Editing a minibinder against an octopus UspA domain-containing protein

The target is a UspA domain-containing protein from Octopus, possibly a single domain of it: MAMTGEKRNVILAMDGSEHSNFALEFYKRNIYHPRDKVIAVHVPEYHKLQNSPSVITADADNLSEVFKEESGRIQKNVDTIKKRLDDAGLPDAEVKIIAGKPGEAIVHASQEEQAHLIVTGTRGLGTIRRTLVGSVSDYVLHHANVPVLICRHKSH

The starting minibinder is: MKEKIPKVKFKSHAKEYGRENIIKAEPFDKKTRKELLKRFDKAYDKFEKENKKLEKKENPTKEEKERFAKAFIMLAIVESSIYEQADELRKQ

The predicted pose of the binder on its target:
């Protein structure tokens, strides 16, 4: 991979956390090639869904106050991801914010972009995972058709 | 070279990758699946309308940005809840 010198499509799974930032920095320092096409993928997590009735019973009035709070969180994460990409010297990277199921969205985005590599951190992905490889990274590992780089930070 | 800001695009996983096929893969009965598709389509149509308005505008107002954010978050909540509900059924 690194020896080809050819154009590569790279998916960076990013969630605004320090774990995903470590993965970005590791990729940029040790893996990156100037011809890489980098696509950062973020799948927002919504904490209210863990404690709320199903979407079948939800209506717009009950969700309006959740909107203001979650909108702020999403915008902050987007701003953080953009800033980190710019700071890492990747201002041309595309950022995709995808509503949906995180693991499937990441794998499917890699197929759509014909990715040669998926880069992710060990946690900060998914709703509940705080320990080893998160459920999202585990799904990506088992379903991706391309190399997956999972960057472990010792202070995880 | 010229300085760029990373371009941000907002998407729906189900819409991009065949919403009917993805939702049909979940363990719902036909009636529930039809209701979920209806709620998804309603949320997606509102999101797409607001997204297109912002794509045409150089300097959207704060209110226009907030309307878009509400539409995207509604879509994301609807879509995510579909998958979480399916996961709960699979545990049974």
């Amino acid at each position: 991979m690194a020896m080809t010198g050819e154009k590569r499509n790279v998916i960076l799974a990013m969630d605004g956390s320090e774990h995903s930032n470590f993965a970005l920095e590791f990729y940029k320092r040790n893996i990156y090639h100037p011809r890489d096409k980098v696509i950062a993928v973020h799948v927002p997590e919504y904490h209210k869904l863990q404690n709320s009735p199903s979407v079948i019973t939800a209506d717009a009035d009950n969700l309006s106050e959740v909107f203001k709070e979650e909108s702020g969180r999403i915008q902050k994460n987007v701003d953080t991801i953009k800033k980190r990409l710019d700071d890492a010297g990747l201002p041309d990277a595309e950022v995709k914010i995808i509503a949906g199921k995180p693991g499937e969205a990441i794998v499917h985005a890699s197929q759509e972009e014909q990715a040669h590599l998926i880069v992710t951190g060990t946690r900060g992905l998914g709703t509940i995972r705080r320990t080893l490889v998160g459920s999202v990274s585990d799904y990506v590992l088992h379903h991706a058709n391309v190399p997956v780089l999972i960057c472990r930070h010792k202070s995880h | 070279m010229k300085e760029k800001i990373p371009k941000v695009k907002f998407k729906s996983h189900a819409k991009e990758y065949g919403r009917e096929n993805i939702i049909k893969a979940e363990p719902f009965d036909k009636k529930t699946r039809k209701e979920l598709l209806k709620r998804f389509d309603k949320a997606y149509d509102k999101f797409e309308k607001e997204n297109k308005k912002l794509e045409k505008k150089e300097n959207p107002t704060k209110e226009e940005k907030e309307r878009f954010a509400k539409a995207f978050i509604m879509l994301a909540i609807v879509e995510s809840s579909i998958y979480e509900q399916a996961d709960e059924l699979r545990k049974q």

All structures and effects described here are model predictions, not experimental measurements.

The first design edits the binder's third helix with L75H, I77M and E84D. Predicted affinity rises sharply. I77 rests against the target's L49, whereas M77 also reaches its Y46 and V66, suggesting that a longer, flexible side chain suits this hydrophobic patch. H75 and D84 only graze the target. The edits share the credit, and this design becomes the template for further edits.

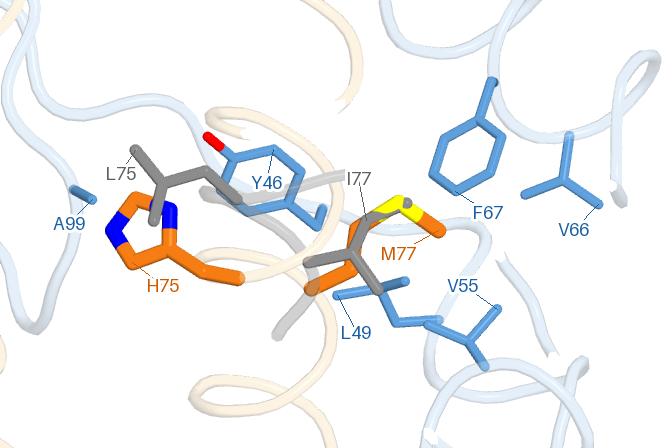
I77M and L75H near target Y46, L49, V66 and A99, with old side chains gray, new ones orange and target residues blue. Each close-up shows one of several predicted models, with close polar atoms joined by dashes; the discussion ignores those that don't recur across predictions.

The next design combines K9Y in the binder's strand, Y17T and N21V in its first helix, and V78L in its third. The predicted effect is strongly negative, and the template stays. In the template, K9 forms a salt bridge with target E94, Y17 lies against target H108, and N21 hydrogen-bonds to target E104. Losing these may matter, but the variant cannot be placed reliably, so the cause is uncertain.

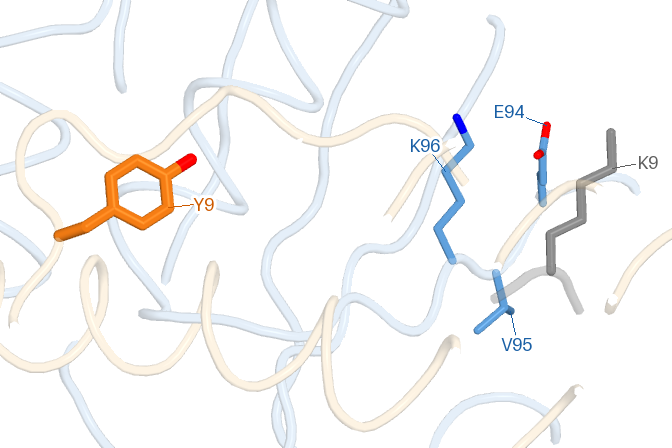
K9Y near target E94, V95 and K96, with the variant laid onto the template's pose.

S80Q, alone in the third helix, is predicted to be beneficial. Both serine and glutamine touch target Y46, but glutamine also hydrogen-bonds to its backbone, probably thanks to its longer reach. Q80 joins the template.

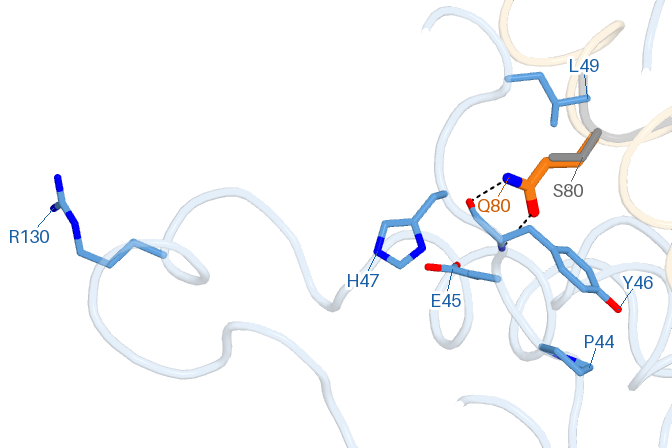
S80Q beside target Y46, H47 and L49.

With R39Q in the second helix and M74K and E79S in the third, computed binding goes down. Q39 keeps the contact with target I56, while S79 loses a faint one with target G100. K74 gains hydrogen bonds to the target backbone at V55 and A58, but these may not repay the cost of bringing a charge into largely nonpolar surroundings. The edits are dropped.

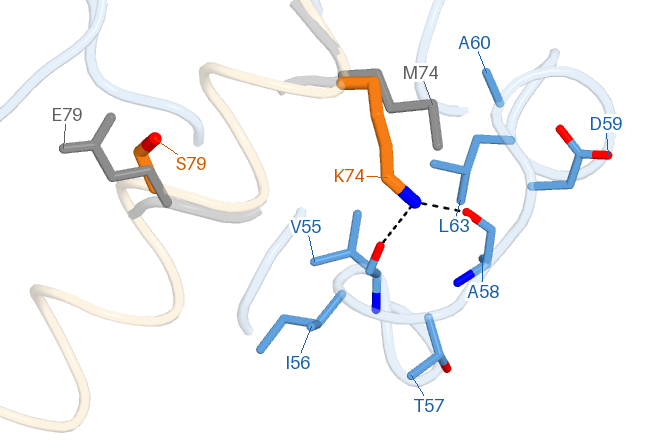
M74K and E79S, with target V55, I56, A58 and L63.

K9Y, A69M and I73L together raise predicted affinity. Y9 lies against target E94 and K96 and preserves the backbone hydrogen bonds to target V95 and I97, so tyrosine here need not disrupt strand pairing. In the third helix, M69 reaches target S71 and I74, which alanine did not, perhaps offsetting the loss of target E70 and I74 from position 73. Q80 loses its hydrogen bond. All three edits enter the template.

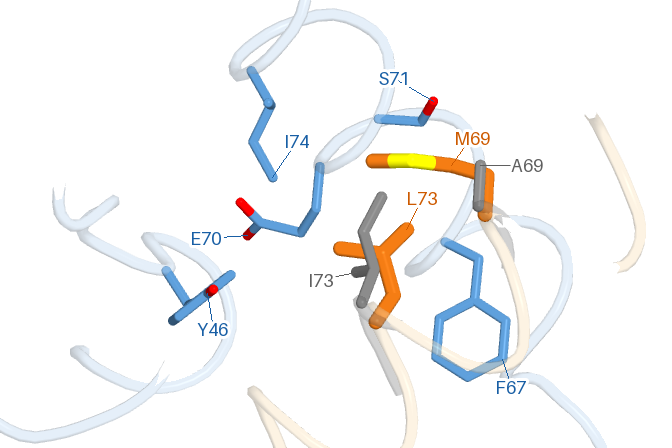
I73L and A69M near target F67, E70, S71 and I74.

M77I restores the starting residue at that position. Computed binding goes down steeply, and methionine stays. M77 now spans target Y46, L49, I56, V66, F67 and E70; isoleucine picks up V55 but loses I56, V66 and E70. This single edit isolates the value of methionine, whose unbranched chain likely fills space that the shorter, branched isoleucine cannot.

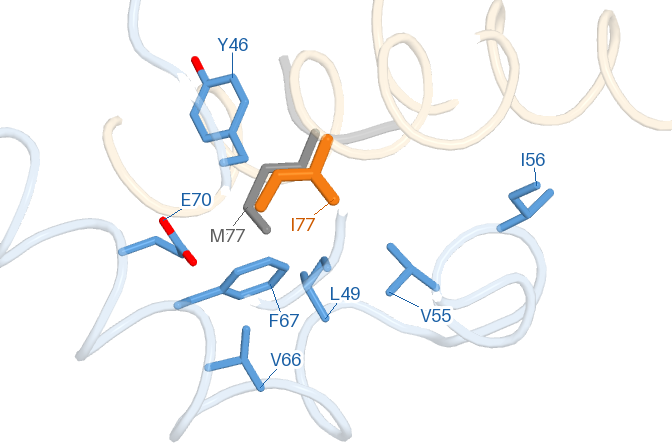
M77I among target Y46, L49, V66, F67 and E70.

Another design carries K11E in the strand, H13L and A14P in the following loop, and R39K. The predicted effect is positive. K11 sat close to the like charge of target K96, and E11 turns that into a salt bridge. H13 touched target H108; L13 adds G100, E104 and A105, plus a backbone hydrogen bond to A99. P14 also meets H108, while K39 binds target I56 in place of T57. Better charge pairing and a snugger loop are both plausible causes, and the whole set is carried forward.

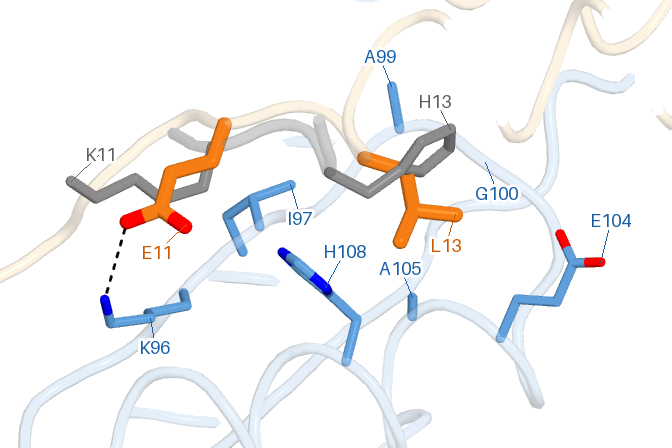
H13L and K11E with target K96, A99, E104, A105 and H108.

The combination of Y17K, K39R and E88Y is predicted to be neutral. K17 trades tyrosine's ring contact and hydrogen bond with target H108 for a salt bridge to target E104, possibly an even exchange. R39 retains the hydrogen bond to the backbone of target I56, and position 88 stays clear of the interface. The template is unchanged.

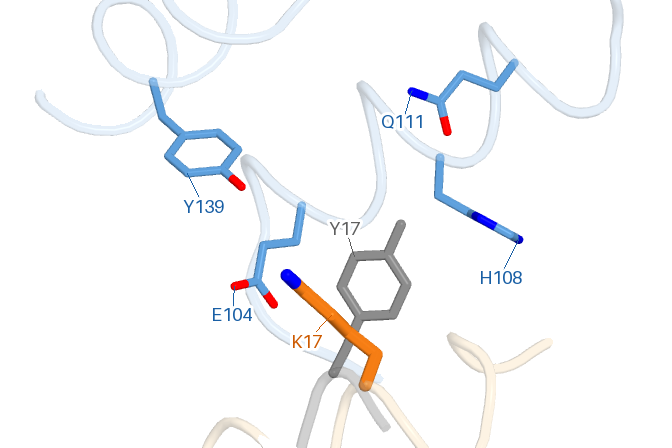
Y17K near target E104 and H108.

P14Q changes only the binder's loop. Predicted affinity falls sharply, and no dependable pose emerges. The template's proline, which is kept, sits against target H108 and restricts the backbone, so it may hold the loop in a shape that fits. The earlier templates managed with alanine, so the problem could also lie with glutamine itself.

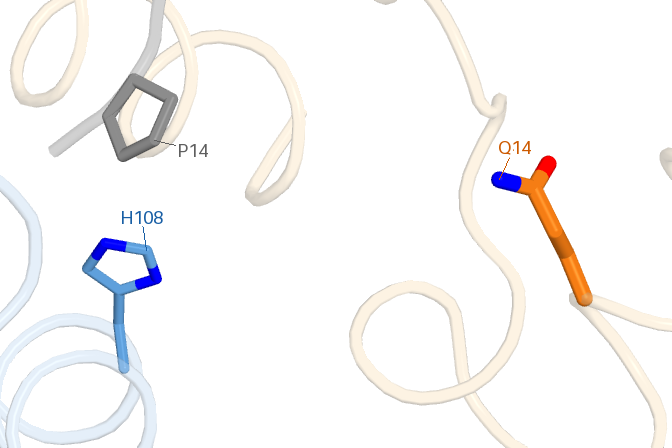
P14Q beside target H108, with the variant laid onto the template's pose.

K7Q, S12F, M74K and Q85R are together predicted to be deleterious and are not retained. Q7 adds a backbone hydrogen bond to target A93, F12 only brushes the target, and R85 makes no lasting contact. K74 again bonds to the target backbone at V55 and A58, while L13 loses its bond to target A99. Both designs containing K74 are predicted to bind less well, though neither isolates it.

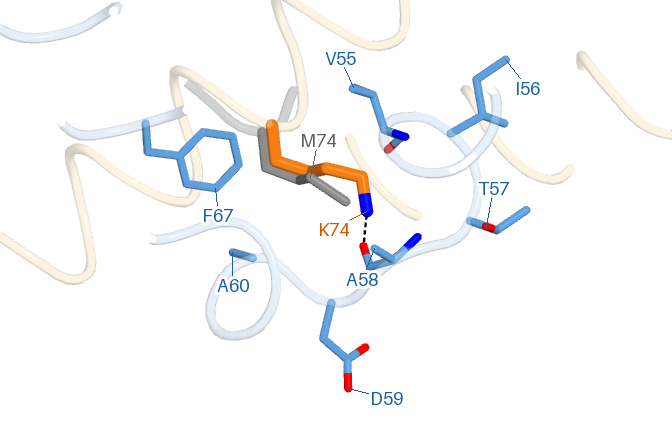
M74K near target V55, A58 and F67.

For E11K, K39N, F72I and E79M, the predicted effect is strongly negative. K11 replaces the salt bridge to target K96 with likely repulsion. The short N39 gives up its hold on target I56, and I72, in the third helix, scarcely reaches target A99, which phenylalanine covered. M79 settles against target G100, but this apparently cannot compensate. The template stands.

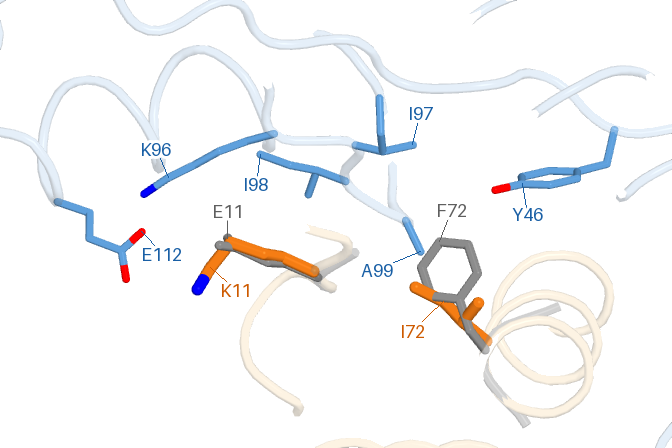
E11K and F72I near target K96, I97 and A99.

F72Y, L73N, H75M and M77R all alter the third helix. Computed binding drops heavily, and the design is set aside. Its pose is too uncertain to yield contacts. In the template, L73 and M77 both lean on target F67, so placing an amide and a charge against this hydrophobic surface is a likely cause, particularly given the sensitivity of position 77.

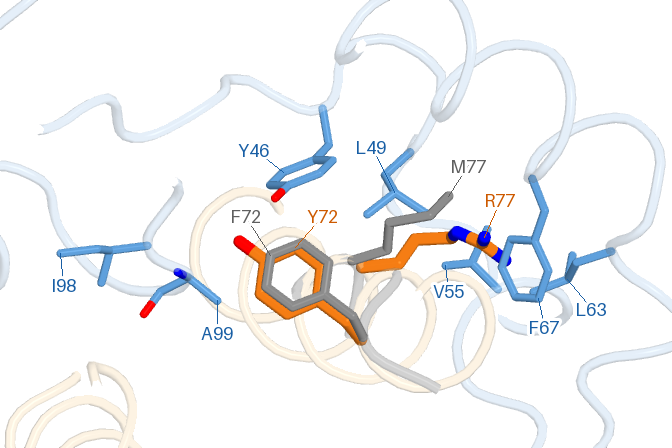
M77R and F72Y near target Y46, L49, F67 and A99, with the variant laid onto the template's pose.

K7F, just before the binder's strand, leaves predicted affinity about level. Either residue bonds to target V95 through the backbone, which needs no particular side chain. The hydrogen bond from Q80 to target Y46 reappears without evident benefit. The template keeps lysine.

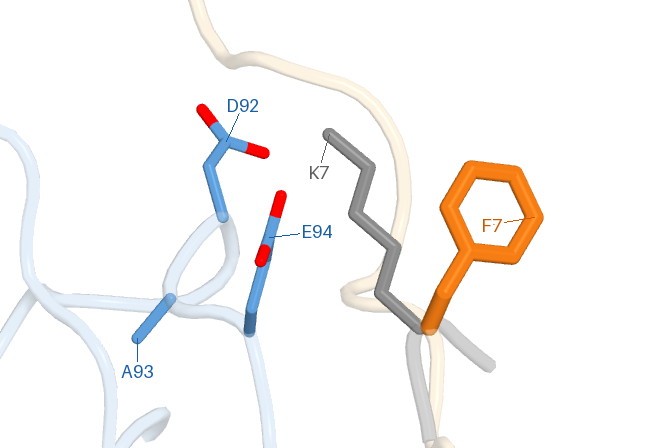
K7F beside target D92, A93 and E94.

A design with Y9K, N21V and S81A lowers computed binding and is not adopted. K9 preserves strand pairing but loses tyrosine's contact with target E94. V21 gives up both the hydrogen bond to target E104 and the contact with target K101, and nearby Y17 comes away from target H108. These losses seem to outweigh the new contact between A81 and target I56.

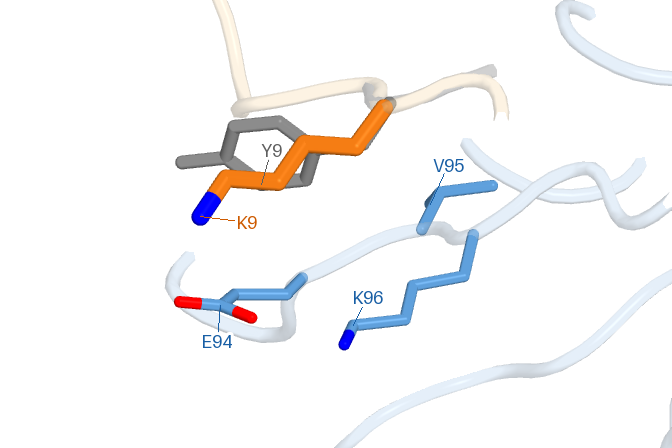
Y9K near target E94, V95 and K96.

K7Y is predicted to be neutral, so the template remains. The backbone hydrogen bond to target V95 persists, and the ring adds no contact. As with phenylalanine, the main chain appears to do the work here.

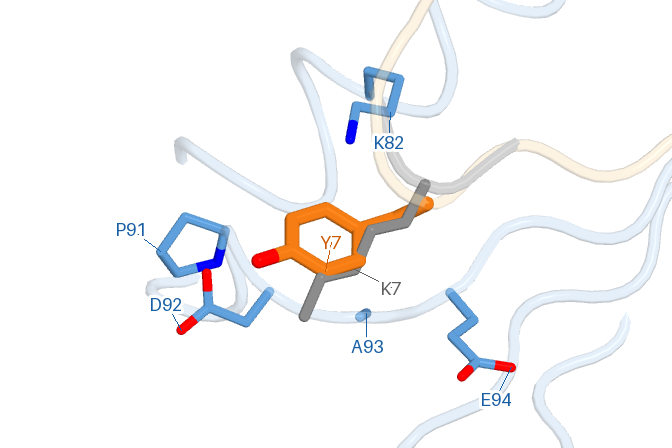
K7Y near target K82, D92, A93 and E94.

With Y9F, Y17V, N21V and D84E, predicted affinity falls, and the edits are discarded. F9 keeps tyrosine's contacts, and E84, like aspartate, only skims target L49. The clearer changes are in the first helix: V17 loses contact with target E104 and H108, and V21 touches target K101 but cannot hydrogen-bond to E104. Every design containing N21V fares worse, which suggests a role for that bond, although other edits always accompany it.

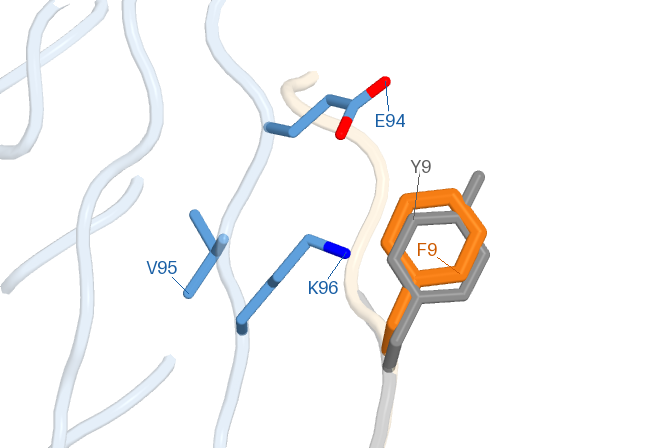
Y9F beside target E94, V95 and K96.

The best design overall is the template completed by K11E, H13L, A14P and R39K, which also carries K9Y, A69M, I73L, L75H, I77M, S80Q and E84D. It is predicted to bind far better than the start, with a confidently modelled interface.

Its sequence is: MKEKIPKVYFESLPKEYGRENIIKAEPFDKKTRKELLKKFDKAYDKFEKENKKLEKKENPTKEEKERFMKAFLMHAMVEQSIYDQADELRKQ

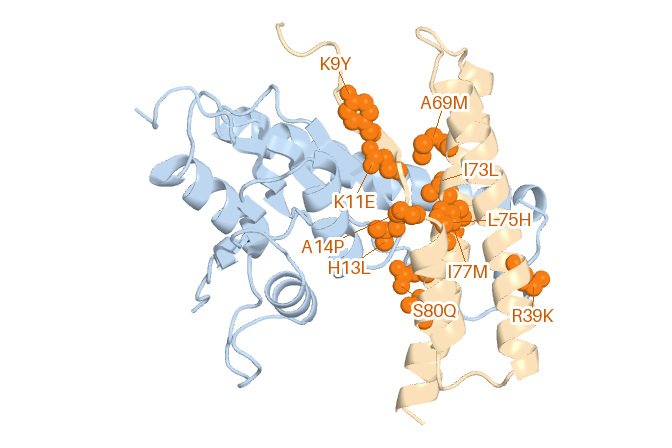
The final complex, with the target pale blue, the binder pale orange and side chains that differ from the start as orange spheres.

For this target, the predictions favor a binder strand whose backbone pairs with target V95, I97 and A99. They favor an aromatic residue at binder position 9, against target E94, and an acid at 11, facing target K96; aromatic side chains at 7 add nothing evident. Around target E104 and H108, they favor leucine at 13, proline at 14, and side chains able to make polar contacts at 17 and 21, such as tyrosine and asparagine.

On the third helix, the clearest predicted preference is for methionine at 77, reaching across target Y46, L49, V66 and F67. It is supported by hydrophobic residues at 72 to 74 and glutamine at 80, while lysine or arginine at 39 reaches the backbone of target I56. The predictions disfavor isoleucine at 77 and glutamine at 14. Less certainly, since these edits come in groups, they disfavor lysine at 11, valine at 17 or 21, and polar or charged residues at 73, 74 and 77.